# Designing a minibinder for an ImpA family protein

The target is a type VI secretion system ImpA family N-terminal domain-containing protein from Escherichia.

Target sequence: MDKKFILDLTVNTTDPKNNKEFLWLSYSINNLSSVKYEKSYWMTLEKRCLSLFSENGYDLQTGAWFCLISSHLHSWEGLAIASWKFADSFVKQKKCWPPSTATQMRANILIWYIKNVIPAIQTLPDDEKTYSSLTLLEDALILLTELEYNLFSDKCFIISNMLAELRRQNNDGAEISDSEQHASATPDTKNIKPVSKVLSQDVNVNDIPVKNNNA

Starting binder: SEEQEKYEKSLEKELSKMSDKEIREKMKEETIKAAKHDFKNSNIFKPLNLLFQFLSAAREILRRRKKKKKKK

Co-folded model of the target and the binder:
């Protein structure tokens, strides 16, 4: 997977509903449960997404589909790269189709991510995790957690709960073999912490042990 | 709460009876079932929260079993 190509994609500010690749992808994604999940089929889906991105730019609906496709083909790394582009574009690119003024369309796309991509994270093999992919995915989920709250208030905590679970698993010990925290003490994703302070509230742990009930 | 803890214990009990393959197949089945749920006229968040709880429990069982195999 070409990380630089994905992250550097220009956004599509226009409605892709008449684009042949978009229509084909829409049909194919809606019929995934009735099609055998061969690797070659997923590779075709990826190729069509990349073609659409190259020709028209990055839109959030295709971007959400791409998160699922990349998780199947490239595991944690593909999921992390795709999810970061999705979250970053969703938050920072108000004209990325559908534009931020199309609130219901954006909410429906985030719901699609919650229904399809979050469960896929739960099924990925733990031994394919790397420090860099988990760091990037956590940064993506931080942004998406703020979107989840802004769009659904107290009705949905699924992304926030997934983020908390990943953080807990990373704290539970020798979970990641390659990219030890020491080797990448300040990965590029660390520069994104200002975005995560869009009320992640992780800096509010000023209470020394929050365990006032600890004993 | 108590009901959440009771549900989590029930999940762990049922999952513990299953093989790794059975757990993975069940995770796929529940994900597909949730994806087919109609958004328009239902509370989508309650079923999705239950799905997440199930997937989290299933993943934890598989993780514990993998650690046990590595030691043995």
């Amino acid at each position: 997977m070409d990380k630089k190509f994905i992250l550097d994609l220009t956004v599509n500010t226009t409605d892709p509903k008449n684009n042949k690749e978009f229509l084909w992808l829409s049909y194919s994604i809606n019929n995934l449960s009735s099609v055998k999940y061969e690797k070659s089929y997923w590779m075709t889906l990826e190729k069509r997404c990349l073609s659409l991105f190259s020709e028209n730019g990055y839109d959030l609906q295709t971007g959400a589909w791409f998160c699922l496709i990349s998780s199947h083909l490239h595991s944690w790394e593909g999921l992390a790269i795709a999810s970061w582009k999705f979250a970053d574009s969703f938050v920072k690119q108000k004209k990325c189709w559908p534009p931020s003024t199309a609130t219901q369309m954006r909410a429906n796309i985030l719901i699609w991510y919650i229904k399809n991509v979050i469960p896929a994270i739960q099924t990925l093999p733990d031994d394919e995790k790397t420090y860099s992919s988990l760091t990037l995915l956590e940064d993506a989920l931080i942004l998406l957690t703020e979107l989840e709250y802004n769009l659904f208030s107290d009705k949905c905590f699924i992304i926030s709960n997934m983020l908390a679970e990943l953080r807990r698993q990373n704290n539970d010990g020798a979970e990641i073999s390659d990219s030890e925290q020491h080797a990448s003490a300040t990965p590029d994703t660390k520069n994104i912490k200002p975005v995560s302070k869009v009320l992640s509230q992780d800096v509010n742990v000023n209470d020394i042990p929050v365990k006032n009930n600890n004993a | 709460s108590e009901e959440q803890e009771k549900y989590e214990k029930s999940l762990e009990k049922e999952l513990s009876k299953m093989s790794d393959k059975e757990i993975r197949e069940k995770m796929k089945e529940e994900t597909i079932k949730a994806a087919k749920h109609d958004f328009k006229n239902s509370n989508i968040f309650k079923p999705l929260n239950l799905l997440f709880q199930f997937l989290s429990a299933a993943r934890e069982i598989l993780r514990r079993r993998k650690k046990k195999k590595k030691k043995k």

Every structure and outcome here is a computed prediction, not a measurement.

## The helical contact face

Trial 1. Binder M27, in helix 2, rests on target T123, and L51, in helix 3, on target P119. What does M27R+L51M do?

Result: Predicted affinity falls, and the starting design remains the parent. No reliable pose emerges, so either the new charge or the more flexible side chain could be responsible.

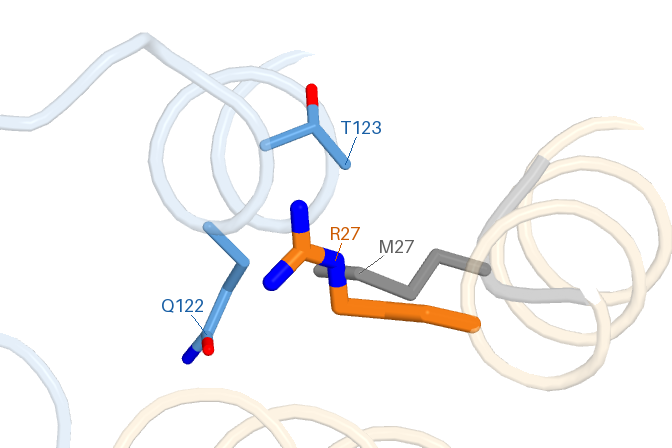
M27R near target Q122 and T123, with the old side chain gray, the new one orange and target residues blue. Here and below, any dashes link polar atoms that lie close in one sampled model; some don't hold up in repeat predictions, and the text doesn't count them.

Trial 2. In helix 2, A35 makes a backbone hydrogen bond to target K115. In helix 3, L48 lies against target K115 and I158, and L51 against P119. How does A35V+L48I+L51M fare?

Result: Predicted binding is much weaker, with the pose uncertain. Valine and isoleucine branch close to the backbone, which might crowd target K115.

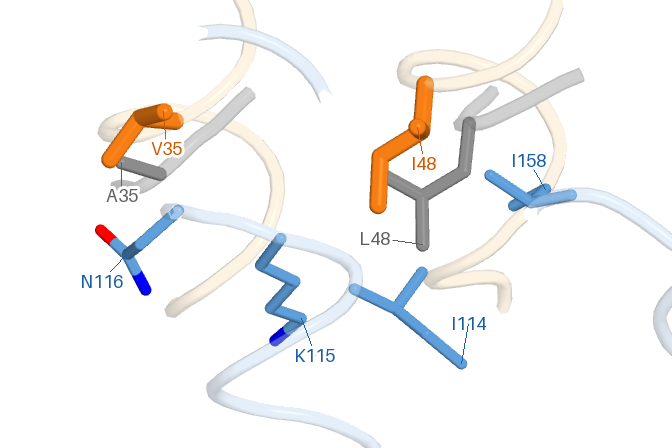
L48I and A35V with target I114, K115, N116 and I158.

Trial 3. M27 touches target T123, while F52, in helix 3, sits among target I118, N161 and M162. What follows from M27S+F52V?

Result: This is a far poorer predicted binder, without a dependable pose. Both side chains shrink, plausibly giving up nonpolar contact.

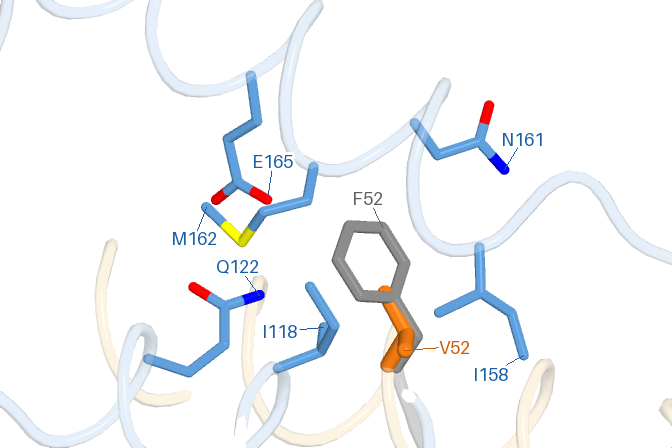
F52V, laid onto the parent's pose, with target I118, N161 and M162.

Trial 4. Loop residue F39 covers target I111 and K115. In helix 3, I44 meets target I111, and L55 meets P119 and Q122. Does F39Y+I44V+L55W help or hurt?

Result: The combination is predicted to be harmful, and its placement is unclear. Tryptophan may be too bulky beside target P119, though the other changes could contribute.

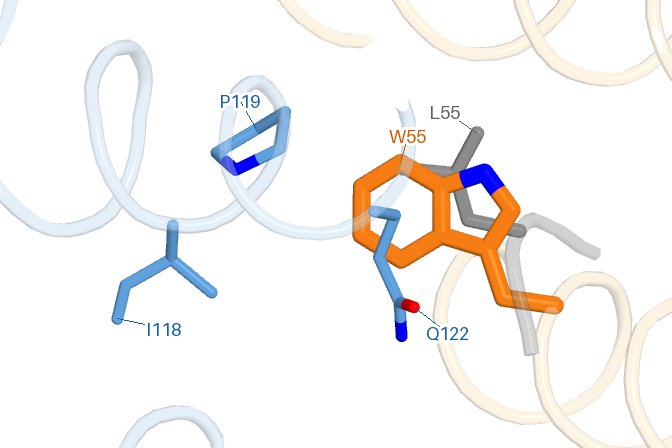
L55W with target I118, P119 and Q122.

Trial 5. F39 and L48 both lean on target K115, with F39 also reaching I111 and L48 reaching I158. What about F39Y+L48K?

Result: Predicted affinity falls sharply, leaving no trustworthy pose. Lysine would put positive charge beside target K115 and nonpolar I158, a likely mismatch.

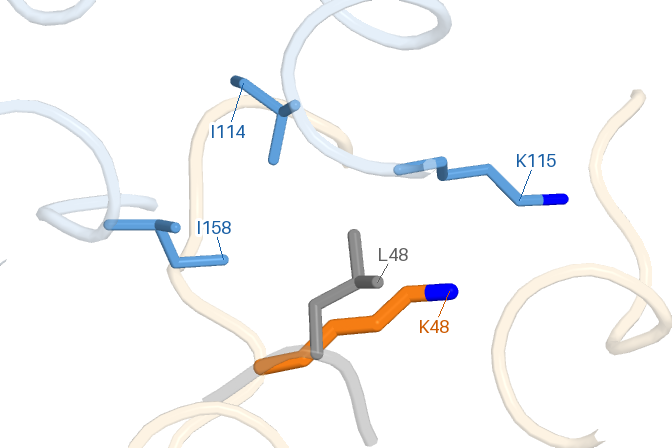
L48K, laid onto the parent's pose, with target I114, K115 and I158.

Trial 6. Along helix 3, L51 contacts target P119, and S56 hydrogen-bonds to target E165. What is the effect of L51H+S56D?

Result: The pair is predicted to be strongly deleterious, and the pose is unresolved. Aspartate may repel target E165, while histidine makes the contact with P119 more polar.

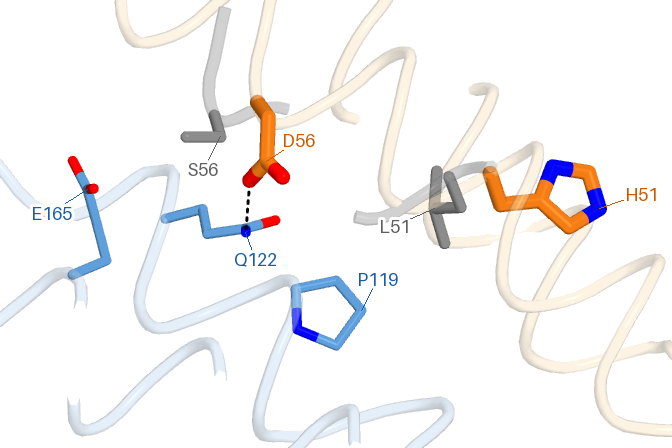
S56D and L51H with target P119, Q122 and E165.

## Helix 3 and the connecting loop

Trial 7. N49, in helix 3, touches target I158. R59 packs against target W76 and Q122, hydrogen-bonds to the backbone of I121, Q122 and L124, and forms a salt bridge with D126, near like-charged K129. How does N49R+R59K compare?

Result: Predicted binding is much stronger, and this becomes the parent. K59 keeps the contact with target Q122, the salt bridge and the proximity to K129, but loses W76 and the backbone bonds. R49 only grazes target I158, and M27 leaves T123. These sparser contacts do not explain the gain.

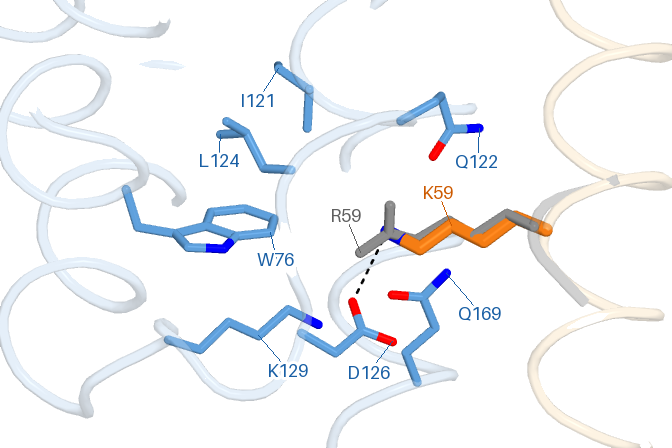
R59K with target W76, Q122, D126 and K129.

Trial 8. In the parent's loop, F39 rests on target K115, and N41 has no lasting partner. What does F39V+N41D bring?

Result: Predicted affinity rises, and both changes are carried forward. V39 packs against target N108, I111 and W112, and L51 settles on P119. The compact valine may fit this largely nonpolar patch better, although D41, still without a partner, could also matter.

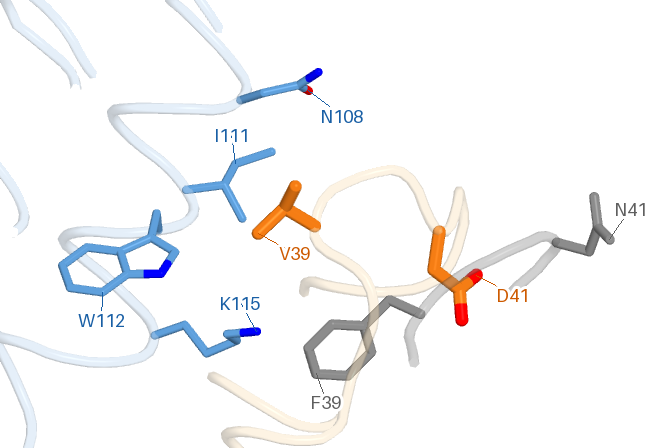
F39V and N41D, with the old binder laid onto the new pose, near target N108, I111, W112 and K115.

Trial 9. I32, in helix 2, brushes target S33 and Y37. F45, in helix 3, nestles among target I111, F152, K155 and C156. How does I32Y+F45W fare?

Result: This is a much poorer predicted binder, so the parent stays. Y32 packs on target S33, and W45 keeps the same neighbors. L48 gains target I158 and F52 gains P119, but V39 loses W112, L51 loses P119 and F52 loses N161. The larger rings may nudge the binder out of its fit.

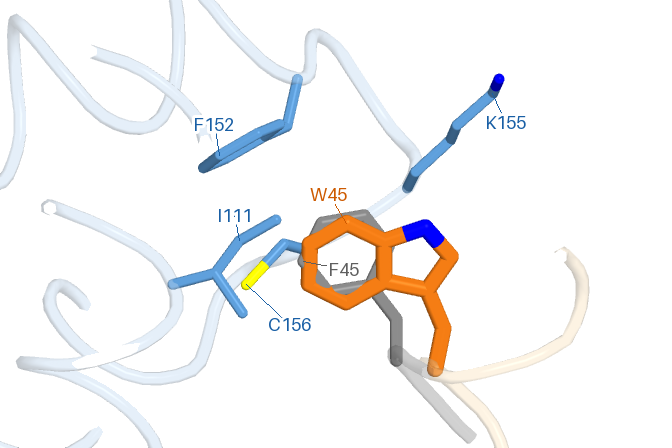
F45W with target I111, F152, K155 and C156.

Trial 10. A35 bonds through its backbone to target K115. K59 touches target Q122 and pairs with D126, while K66, farther along helix 3, skims D127. What does A35Y+K59Y+K66Y do?

Result: Predicted binding is far weaker, with no credible pose. Tyrosine cannot form salt bridges with the target's aspartates, and it may crowd position 35.

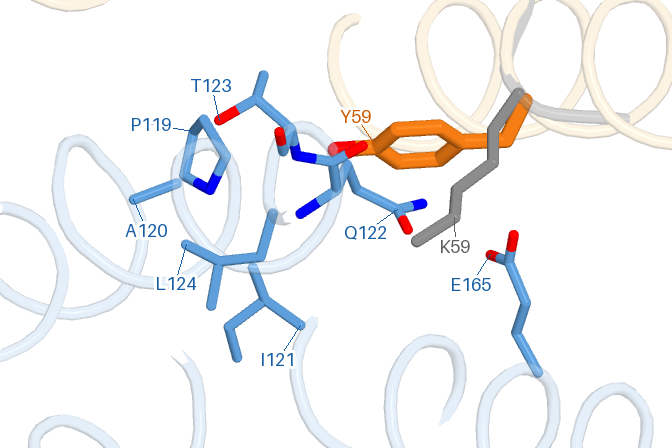
K59Y, laid onto the parent's pose, with target Q122, T123 and L124.

## The interface rim

Trial 11. D20 and I23, in helix 2, make no steady target contact, and loop residue H37 makes a backbone hydrogen bond to target K115. What follows from D20T+I23V+H37M?

Result: The set is predicted to be beneficial and becomes the parent. M37 preserves the bond, which needs no particular side chain, and T20 and V23 remain unengaged. K59 gains a bond to the target L124 backbone and moves away from K129, while L51 loosens from P119. Reduced repulsion might account for the gain.

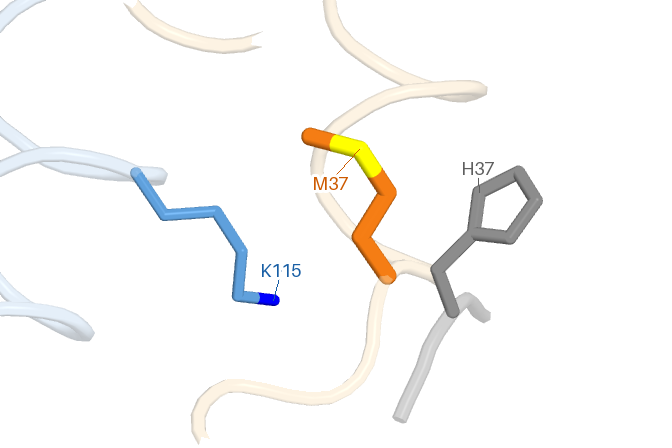
H37M with target K115.

Trial 12. P47, E60 and K69, all in helix 3, have no regular target partner. Does P47N+E60K+K69R matter?

Result: It is predicted to be neutral and is not kept. The new residues also stay unengaged, but the pose shifts. M27 gains target Q122, L48 gains I158, and F52 trades Q122 and N161 for I114, perhaps an even exchange.

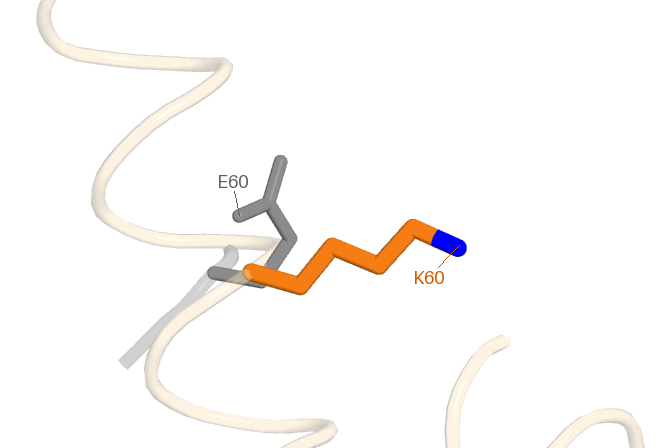
E60K, with no target residue close enough to be drawn.

## The middle of helix 3 and its surroundings

Trial 13. K36, in helix 2, lightly touches target S33 and K115. F52 contacts target I118, Q122, I158, N161 and M162, with a backbone hydrogen bond to Q122. What about K36N+F52M?

Result: Predicted affinity hardly moves, and the parent stays. N36 keeps the same light contacts, and M52 packs on target I118 and P119 in a shifted pose. M27 gains target Q122, T31 gains P119 and L48 gains I114, possibly compensating for the lost ring.

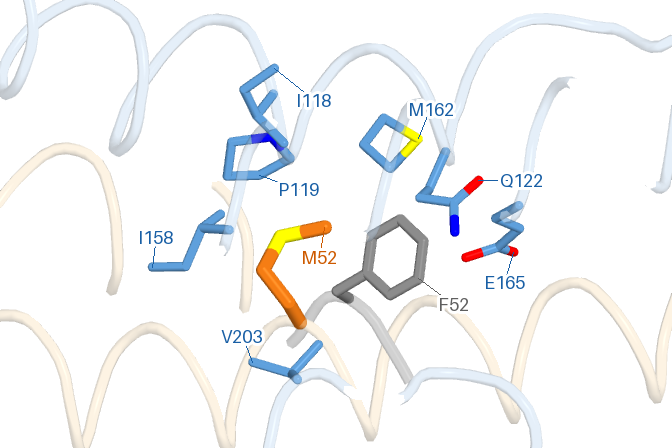
F52M with target I118, P119, Q122, I158 and M162.

Trial 14. S1, at the N-terminus, and E8, in helix 1, lack steady contacts. K59 bonds to the target L124 backbone and pairs with D126. How does S1P+E8D+K59R compare?

Result: Predicted affinity falls steeply, and the changes are dropped. P1 and D8 remain unengaged. R59 keeps both interactions and adds backbone bonds to target I121 and Q122, but sits near K129. A34 gains target K115, while F52 trades Q122 and N161 for I114 and P119. Together with trial 7, this suggests lysine suits position 59 better despite making fewer bonds, though neither trial isolates it.

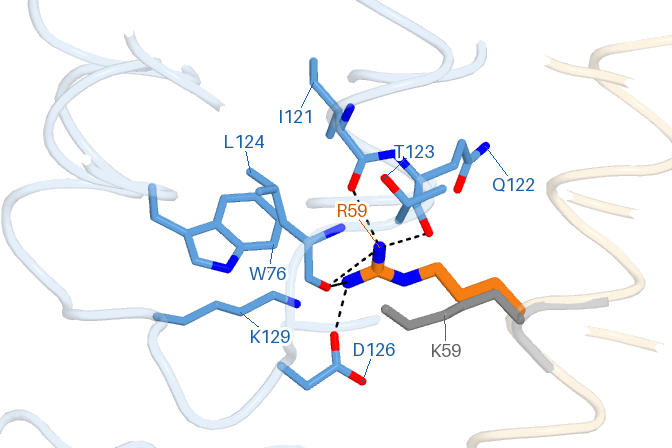
K59R with target I121, Q122, L124, D126 and K129.

Trial 15. Q4, in helix 1, has no steady partner, and F52 spans target I118, Q122, I158, N161 and M162. What does Q4E+F52M do?

Result: The pair is predicted to be harmless, but it does not replace the parent. E4 stays unengaged, and M52 again meets target I118 and P119 as the pose shifts. M27, T31 and L48 gain contacts, while I44 loses target I111. Methionine seems large and nonpolar enough to stand in here.

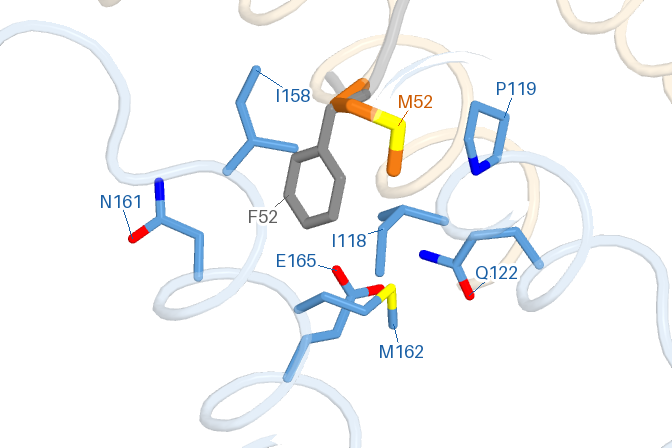
F52M with target I118, P119, N161 and M162.

Trial 16. L48 rests on target K115, L51 grazes P119, and S56 hydrogen-bonds to Q122 and E165. What is the effect of L48Y+L51W+S56N?

Result: Predicted binding is much weaker, and no reliable pose is found. All three side chains grow, which may overfill this face of the helix.

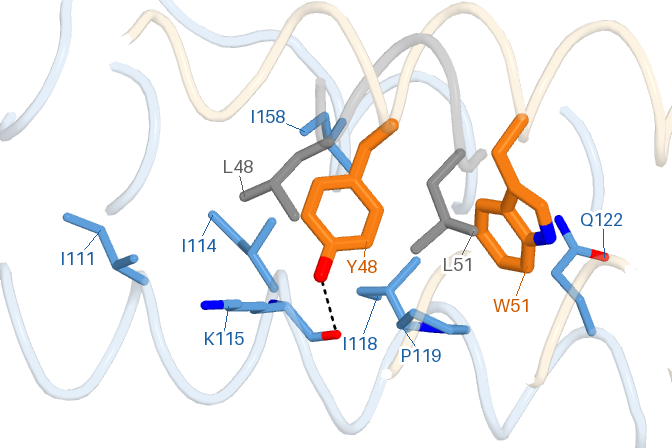
L48Y and L51W with target K115, I118, P119 and I158.

## What the target wants

The best design comes from trial 11, carries D20T+I23V+H37M+F39V+N41D+N49R+R59K, and is a far better predicted binder than the start.

Final binder: SEEQEKYEKSLEKELSKMSTKEVREKMKEETIKAAKMDVKDSNIFKPLRLLFQFLSAAKEILRRRKKKKKKK

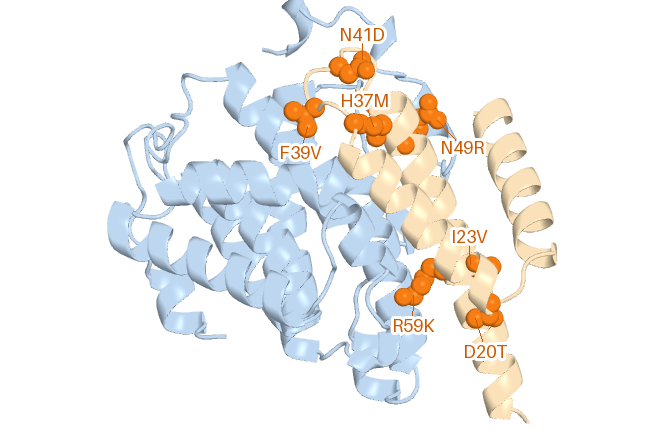
The final complex, with the target pale blue, the binder pale orange and changed side chains as orange spheres.

The predictions favor a nonpolar binder face with modestly sized aliphatic residues: V39 and I44 at target I111, L48 at K115, and L55 at P119 and Q122. F45 covers target F152, K155 and C156. Position 52 appears to need a substantial nonpolar side chain against target I118, either phenylalanine or methionine.

The favored polar contacts are backbone bonds from binder positions 35 and 37 to target K115, a small hydrogen-bonding serine at 56 for Q122 and E165, and positive K59 and R63 for D126.

The predictions disfavor larger aromatics at binder positions 35, 45, 48, 51 and 55, valine at 52, lysine at 48, aspartate at 56, and tyrosine or arginine at 59. Each was tried alongside other changes, so these cautions remain inferences.